# Editing a minibinder against a TetR family regulator

The target was a TetR family transcriptional regulator from Mycobacteriales.

Target sequence: MRLILRERVIDAARRLVCTYGWGAVTMSRVAREVGVSRPVLYKEVGTKQDLADIVIRQEIDTFLVGIAESLAAHPDEIVAGVLHAAEYTLRAGADNALLKAVLTGRSGSDTTLLPTLMTEPEPVLGRAVAAVSAALRGQYRLDDVSDDRLSDIAETVVRLSLSHLFQPTGSVERALAQISPVVAALFPGER

Starting minibinder: MPYLTPEEREFMERAMESLDMEEIVRAYRELKRESPDEDALVDGVLDVMDELIEEAARSGNPRLARIYISLLNRLDDYLARLFQRQLRRR

Predicted starting complex, target first:
């Protein structure tokens, strides 16, 4: 089955950004990789900045699907589900430099990757907290947990996970061992 | 198949070598006025910039190549906005 043009463009841009950084990627390179003219590319995605925004949104959406799947693997065990989502985050970000840059607001030593990303760390955190809160309500019965409390819980987990992602001091297993007792404390009635 | 005549190619090349975005856009508009096929014109114009980038890199001038890449990105932005505007009209 043939991929639709838009998806092929996004995938090509993502590969080029991950390989060369955003500053070195041109719409000409994207068009050549996909096999279309530049006008066709412009009509499909717009400017280079529009394409960058599309690629970033795709990274976030794909990541959030993985978060939801991690929780769903433990449908009756919220602590296990949250830890699975944290593990997924740490492993996915270790394997995907663009995702890591998006989630942490940093691109390591590559400062040209995404100037927009470097200027929007607060929007990314707030969106992550909102998305994790929504995912937890979607997977678990939390009727007796206020929105403010759930948001605090989600922010605690998100900040711990992102801290280990941005500045790891050991293995993913060691990071999870540190995160585990905190998550367990956030849900004291859960065993 | 070349999208620009040799004269059109040299005209765009001169404008691009000026490193002045206003001159580049002005040169593009001049060619657009006479072109029956703007899609082919855009590809031909952008191919000239791609060749200038490659030549700068090949001749050991990576700073010039980076300047041309910056101008290419600005030209891409200008052209993409033009094409997006045309789509929104119908």
């Amino acid at each position: 089955m043939r991929l639709i043009l838009r998806e092929r463009v996004i995938d090509a841009a993502r590969r080029l950004v991950c390989t060369y950084g955003w500053g070195a990627v041109t719409m000409s390179r994207v068009a050549r990789e996909v096999g279309v003219s530049r006008p066709v590319l412009y009509k499909e995605v717009g400017t280079k900045q529009d394409l960058a925004d599309i690629v970033i949104r795709q990274e976030i959406d794909t990541f959030l699907v993985g978060i939801a799947e991690s929780l769903a693997a433990h449908p009756d065990e919220i602590v296990a589900g949250v830890l699975h989502a944290a593990e997924y985050t740490l492993r996915a970000g270790a394997d995907n430099a663009l995702l890591k840059a998006v989630l942490t607001g940093r691109s390591g030593s590559d400062t040209t990757l995404l100037p927009t990303l470097m200027t929007e760390p607060e929007p990314v955190l707030g969106r992550a907290v909102a998305a994790v809160s929504a995912a937890l309500r979607g997977q678990y019965r939390l009727d007796d947990v206020s929105d403010d409390r759930l948001s605090d819980i989600a922010e605690t987990v998100v900040r711990l996970s992102l801290s280990h992602l941005f500045q790891p001091t050991g293995s993913v297993e060691r990071a999870l061992a540190q995160i585990s007792p905190v998550v367990a404390a956030l849900f004291p009635g859960e065993r | 198949m070349p999208y620009l005549t040799p004269e059109e190619r040299e005209f765009m090349e001169r404008a691009m070598e000026s490193l002045d975005m206003e001159e580049i856009v002005r040169a593009y508009r001049e060619l657009k006025r006479e072109s029956p096929d703007e899609d082919a014109l855009v590809d031909g114009v952008l191919d000239v910039m791609d060749e200038l980038i490659e030549e700068a890199a090949r001749s050991g001038n990576p700073r010039l190549a980076r300047i041309y890449i910056s101008l290419l990105n600005r030209l891409d932005d200008y052209l993409a906005r033009l094409f997006q505007r045309q789509l929104r009209r119908r």

Every structure and every rise or fall in binding described here was computed, and none was checked by experiment.

## Ala80→Tyr

We began with Ala80→Tyr, in the binder's fourth helix, and computed binding went down. The alanine had rested against the target's Tyr42 and Thr47. Tyrosine reached Gly46 as well, but the binder shifted, and its Asp39 lost hold of the target's Pro39 and Lys43. The ring probably needed more room than this spot offered. The starting design remained the running best.

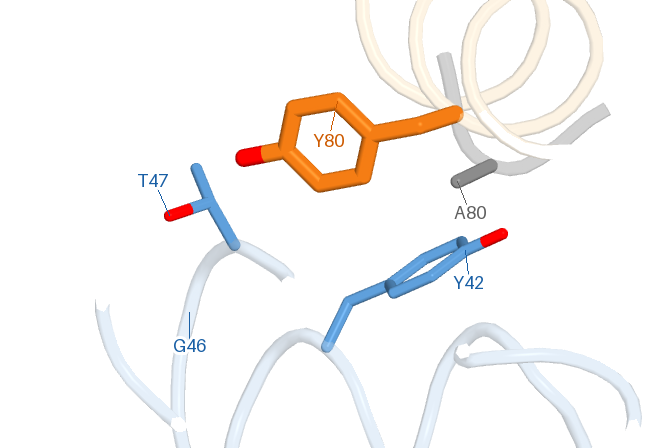
Ala80→Tyr beside the target's Tyr42, Gly46 and Thr47, with the old binder laid onto the new pose, the old side chain gray, the new one orange and target residues blue. In every panel, a dashed line is a polar contact in that particular model; the text goes by what most predictions agree on, which may be fewer bonds.

## Asp76→Glu + Phe83→Tyr

Next came Asp76→Glu + Phe83→Tyr, both in the fourth helix, and the design ranked higher. Asp76 had touched the target's Met27 and hydrogen-bonded to its Tyr42. Glutamate, one carbon longer, lay against both and made hydrogen bonds to Ser28 and to the backbone of Met27 and Ser28. Tyr83 covered the same target residues as phenylalanine had: Pro39, Tyr42 and Lys43.

Elsewhere, the binder's Asp43 lost a hydrogen bond to the backbone of the target's Arg38, and Asp50 lost its salt bridge to Arg32. Glutamate's reach is a tempting explanation for the net gain, but the edits arrived together, so neither can take the credit. Both were carried into the new running best.

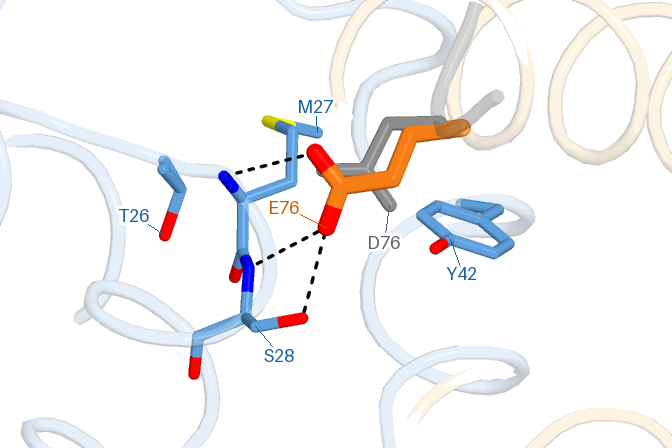
Asp76→Glu with the target's Thr26, Met27, Ser28 and Tyr42.

## Asp50→Gly + Leu87→Trp

With Asp50→Gly + Leu87→Trp, the binder was far less likely to bind, by the model. Asp50, in the third helix, had formed a salt bridge with the target's Arg38, while Leu87, in the fourth, had leaned on its Lys43. The variant could not be placed reliably. Glycine removes the charge and tends to loosen a helix, and tryptophan adds considerable bulk, so either could have been responsible. We kept neither.

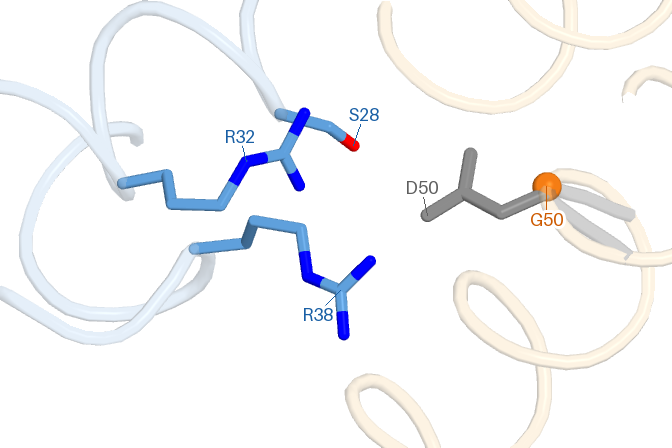
Asp50→Gly near the target's Ser28, Arg32 and Arg38, with the variant laid onto the earlier design's pose.

## Val42→Thr

Val42→Thr, in the third helix, was predicted to be harmless, with no real gain. Valine had sat against the target's Pro39, and threonine did likewise. Their branched shapes are nearly identical, which suggests that shape mattered more here than a purely hydrophobic surface. The running best kept its valine.

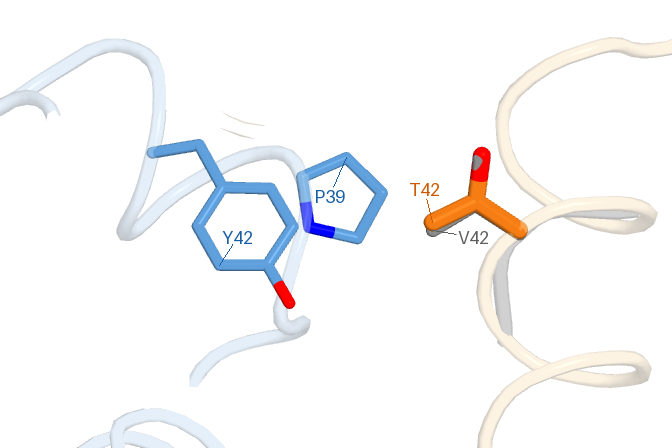
Val42→Thr next to the target's Pro39 and Tyr42.

## Gln84→His

Computed binding fell with Gln84→His. From the fourth helix, glutamine had hydrogen-bonded to the backbone of the target's Tyr42 and Lys43 and touched Gly46. Histidine only grazed Tyr42. Presumably its stiffer ring could not put a hydrogen-bonding group where the flexible amide had reached. Glutamine stayed.

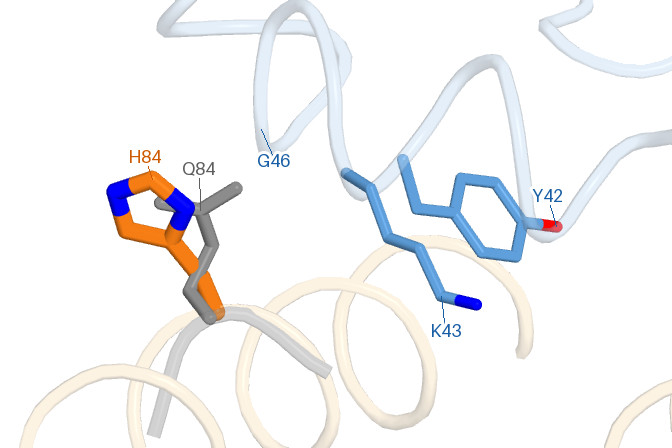
Gln84→His with the target's Tyr42, Lys43 and Gly46.

## Asp39→Ala + Tyr83→Phe

The step Asp39→Ala + Tyr83→Phe ranked much lower. The binder's Asp39, in the third helix, had touched the target's Pro39 and paired with its Lys43, and Tyr83 had covered the same patch. No trustworthy pose emerged afterward. Phenylalanine had fitted here in the starting design, which casts some suspicion on the alanine, but this step could not separate them. Both were dropped.

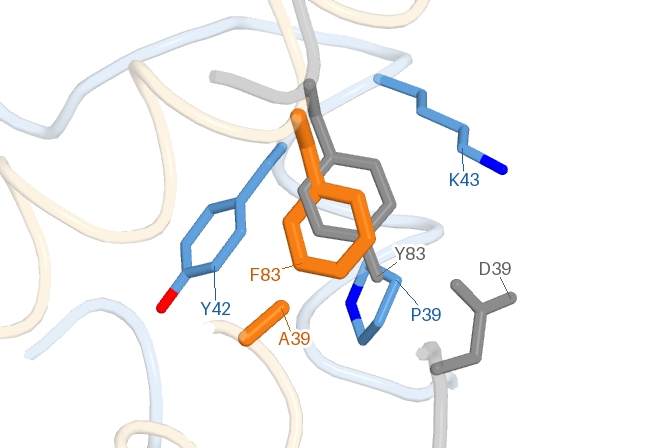
Asp39→Ala + Tyr83→Phe around the target's Pro39, Tyr42 and Lys43.

## Ala80→Tyr, with Glu76 and Tyr83 in place

Tried on the current running best, Ala80→Tyr sent computed binding sharply down. Once more the ring added the target's Gly46 to alanine's contacts, and once more the binder moved. The binder's Asp39 traded the target's Lys43 for Arg38, and its Val42 slid off Pro39. A similar result in two backgrounds strengthened the inference that this position had little room. Alanine was retained.

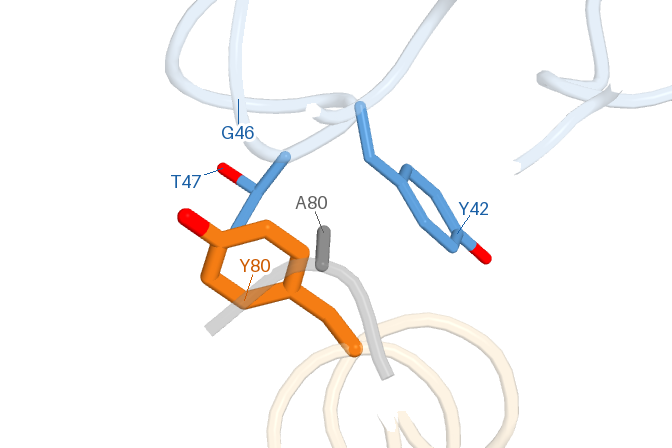
Ala80→Tyr against the target's Tyr42, Gly46 and Thr47.

## Asp43→Asn + Tyr83→Ser

Asp43→Asn + Tyr83→Ser was predicted to be very harmful. The binder's Asp43, in the third helix, had held the target's Arg38 through a salt bridge and a hydrogen bond from its own backbone. Asparagine keeps the shape but loses the charge, while serine removes the ring that had covered the target's Pro39, Tyr42 and Lys43. With no dependable pose, either loss remained a plausible cause, and neither edit went forward.

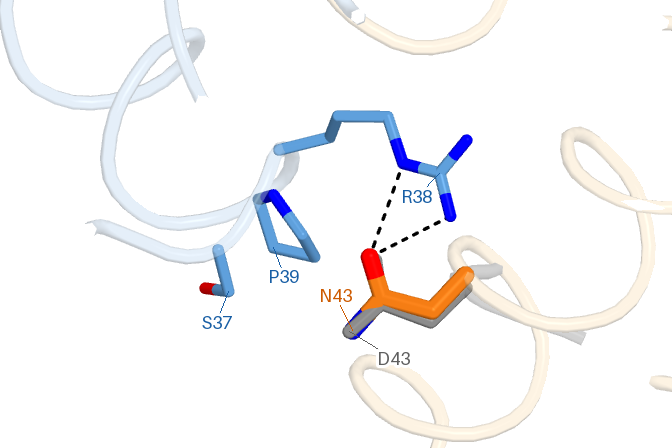
Asp43→Asn by the target's Ser37, Arg38 and Pro39.

## Asp39→Ser + Leu46→Thr

Computed binding hardly moved with Asp39→Ser + Leu46→Thr, both in the third helix. Serine still touched the target's Pro39 but gave up the salt bridge to Lys43. Leucine had lain against the target's Arg38 and Tyr42, whereas threonine hydrogen-bonded to Arg38. So the Lys43 bridge was dispensable in this combination, perhaps because the new hydrogen bond compensated. The running best was unchanged.

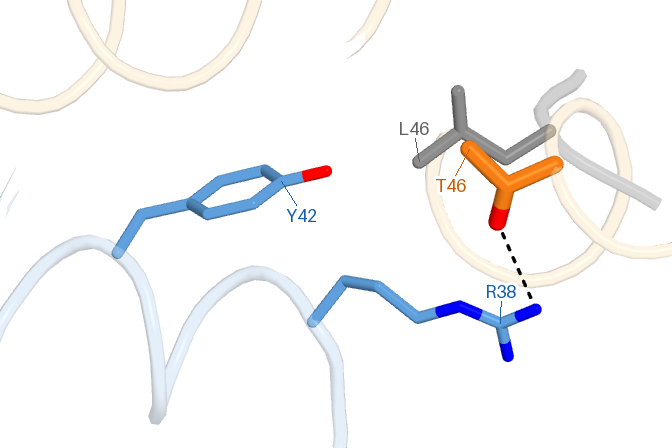
Leu46→Thr with the target's Arg38 and Tyr42.

## Asp43→Gly

On its own, Asp43→Gly made the design much less likely to bind, by the model. The binder's aspartate had paired with the target's Arg38, and with glycine the model found no convincing arrangement. This step isolated position 43. The lost charge would fit both this result and the earlier one involving asparagine, although glycine may also have weakened the helix. Aspartate stayed.

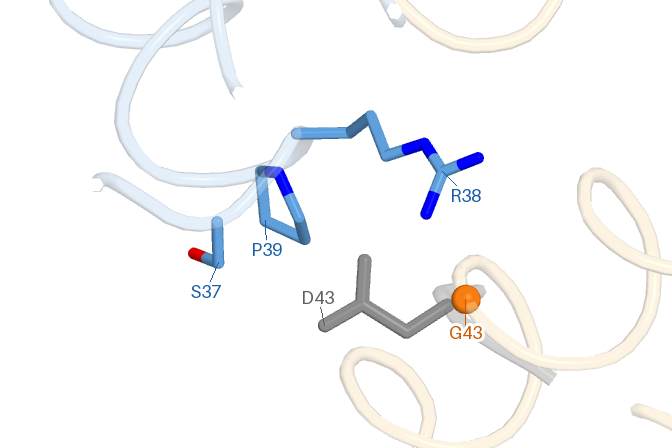
Asp43→Gly by the target's Ser37, Arg38 and Pro39.

## Asp39→Leu + Leu79→Phe

The pair Asp39→Leu + Leu79→Phe ranked far below the running best. The binder's Leu39 kept the contact with the target's Pro39 but could not form a salt bridge to Lys43. In the fourth helix, Phe79 pressed on the target's Tyr42, which leucine had only brushed. These contacts do not readily explain so large a fall, since the variant with Ser39 had tolerated losing the same bridge. Both edits were discarded.

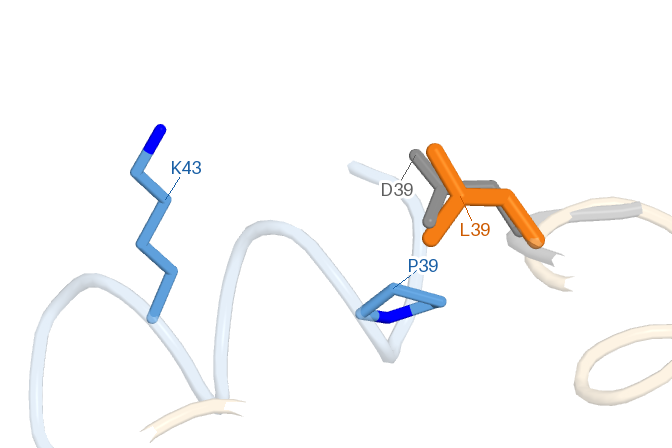
Asp39→Leu beside the target's Pro39 and Lys43.

## Asn73→Trp

Asn73→Trp lowered computed binding. Asparagine had sat at the edge of the interface, in the fourth helix, just skimming the target's Thr26 and Lys48. Tryptophan made firmer contact with Thr26, yet that did not pay off. A large hydrophobic ring may have been a poor match for this polar rim, and we left it behind.

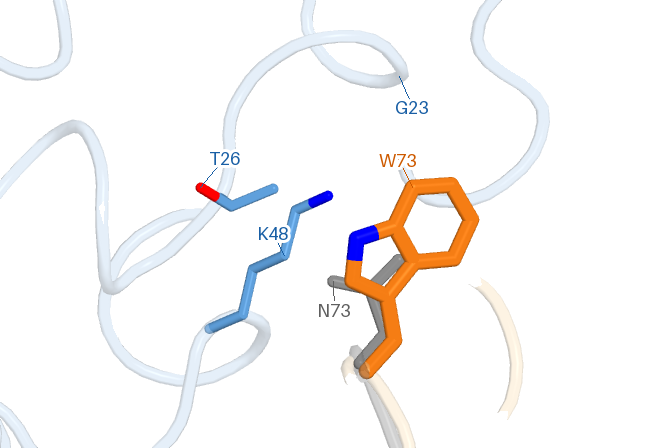
Asn73→Trp near the target's Gly23, Thr26 and Lys48.

## Asn73→Gln

At the same position, Asn73→Gln ranked about level with the running best. In place of asparagine's faint contacts, the longer amide hydrogen-bonded to the backbone of the target's Gly23. The rim appeared to accept a modest polar side chain, though an exposed hydrogen bond may gain little over one made with water. Asparagine remained.

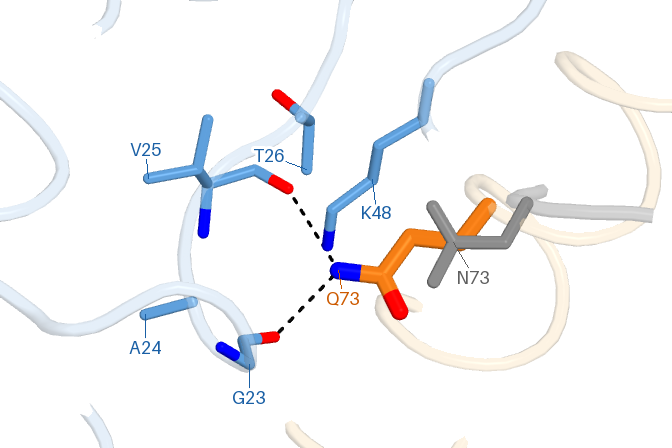
Asn73→Gln with the target's Gly23, Ala24, Val25, Thr26 and Lys48.

## Leu46→Phe + Ala80→Asn

Computed binding dropped steeply with Leu46→Phe + Ala80→Asn. The binder's Leu46 had rested on the target's Arg38 and Tyr42, and its Ala80 on Tyr42 and Thr47. The variant had no reliable placement. Both edits added bulk around the target's Tyr42, so crowding is a reasonable guess, consistent with the tyrosine results at position 80. We could not tell which edit mattered, and kept neither.

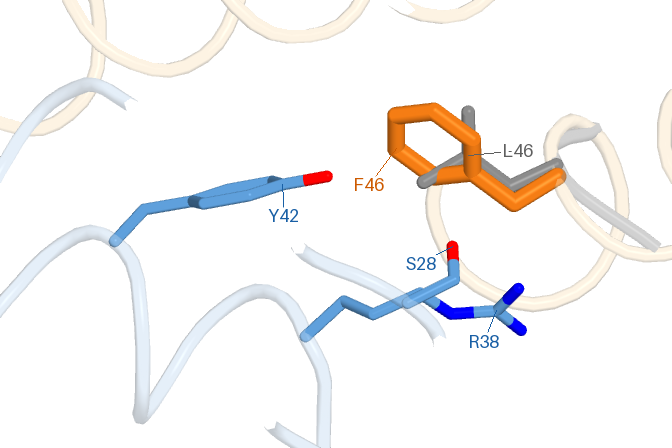
Leu46→Phe near the target's Ser28, Arg38 and Tyr42, with the variant laid onto the earlier design's pose.

## Met21→Glu

Met21→Glu, in the binder's second helix, was predicted to be helpful. Neither side chain made lasting contact with the target, so direct contacts do not explain the gain. Elsewhere, the binder's Glu54 formed a salt bridge with the target's Arg32, Asp43 regained its hydrogen bond to the Arg38 backbone, and Asp50 gained one to Ser28 as Glu76 lost one. The added negative charge may have suited this arginine-rich surface, or subtly adjusted the binder's helices. The edit joined the running best.

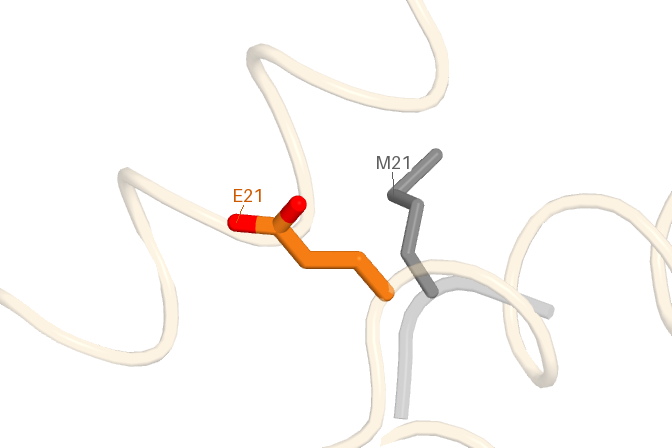
Met21→Glu, with the old binder laid onto the new pose and no target residue close enough to be drawn.

## What this target wants from a binder

The best design overall carried Met21→Glu + Asp76→Glu + Phe83→Tyr. It ranked far above the start, with a confidently predicted interface.

Final sequence: MPYLTPEEREFMERAMESLDEEEIVRAYRELKRESPDEDALVDGVLDVMDELIEEAARSGNPRLARIYISLLNRLEDYLARLYQRQLRRR

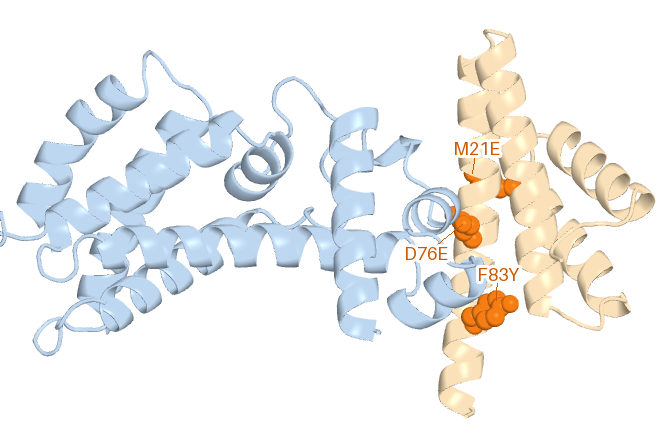
The whole final complex, with the target pale blue, the binder pale orange and the side chains that differ from the start as orange spheres.

The predictions favored an acidic face on the binder's third helix. Asp43, Asp47 and Asp50 surrounded the target's Arg38, and Glu54 met its Arg32. Of these, only Asp43 was edited alone, and its loss was costly. Near the target's Pro39, the binder's position 42 accepted valine or threonine, and position 39 did best with aspartate or, alongside Thr46, serine.

On the fourth helix, the predictions favored a snug fit around the target's Tyr42: a small alanine at binder position 80 and a glutamine at 84 to reach the target's backbone. Glutamate at 76 and tyrosine at 83 were favored as a pair, and away from the interface, so was glutamate at 21.

The model argued against bulky rings at binder positions 73 and 80, histidine at 84 and glycine at 43. Larger side chains repeatedly added contact while computed binding fell, so the predictions favored preserving the existing fit and its polar contacts over simply covering more of the target.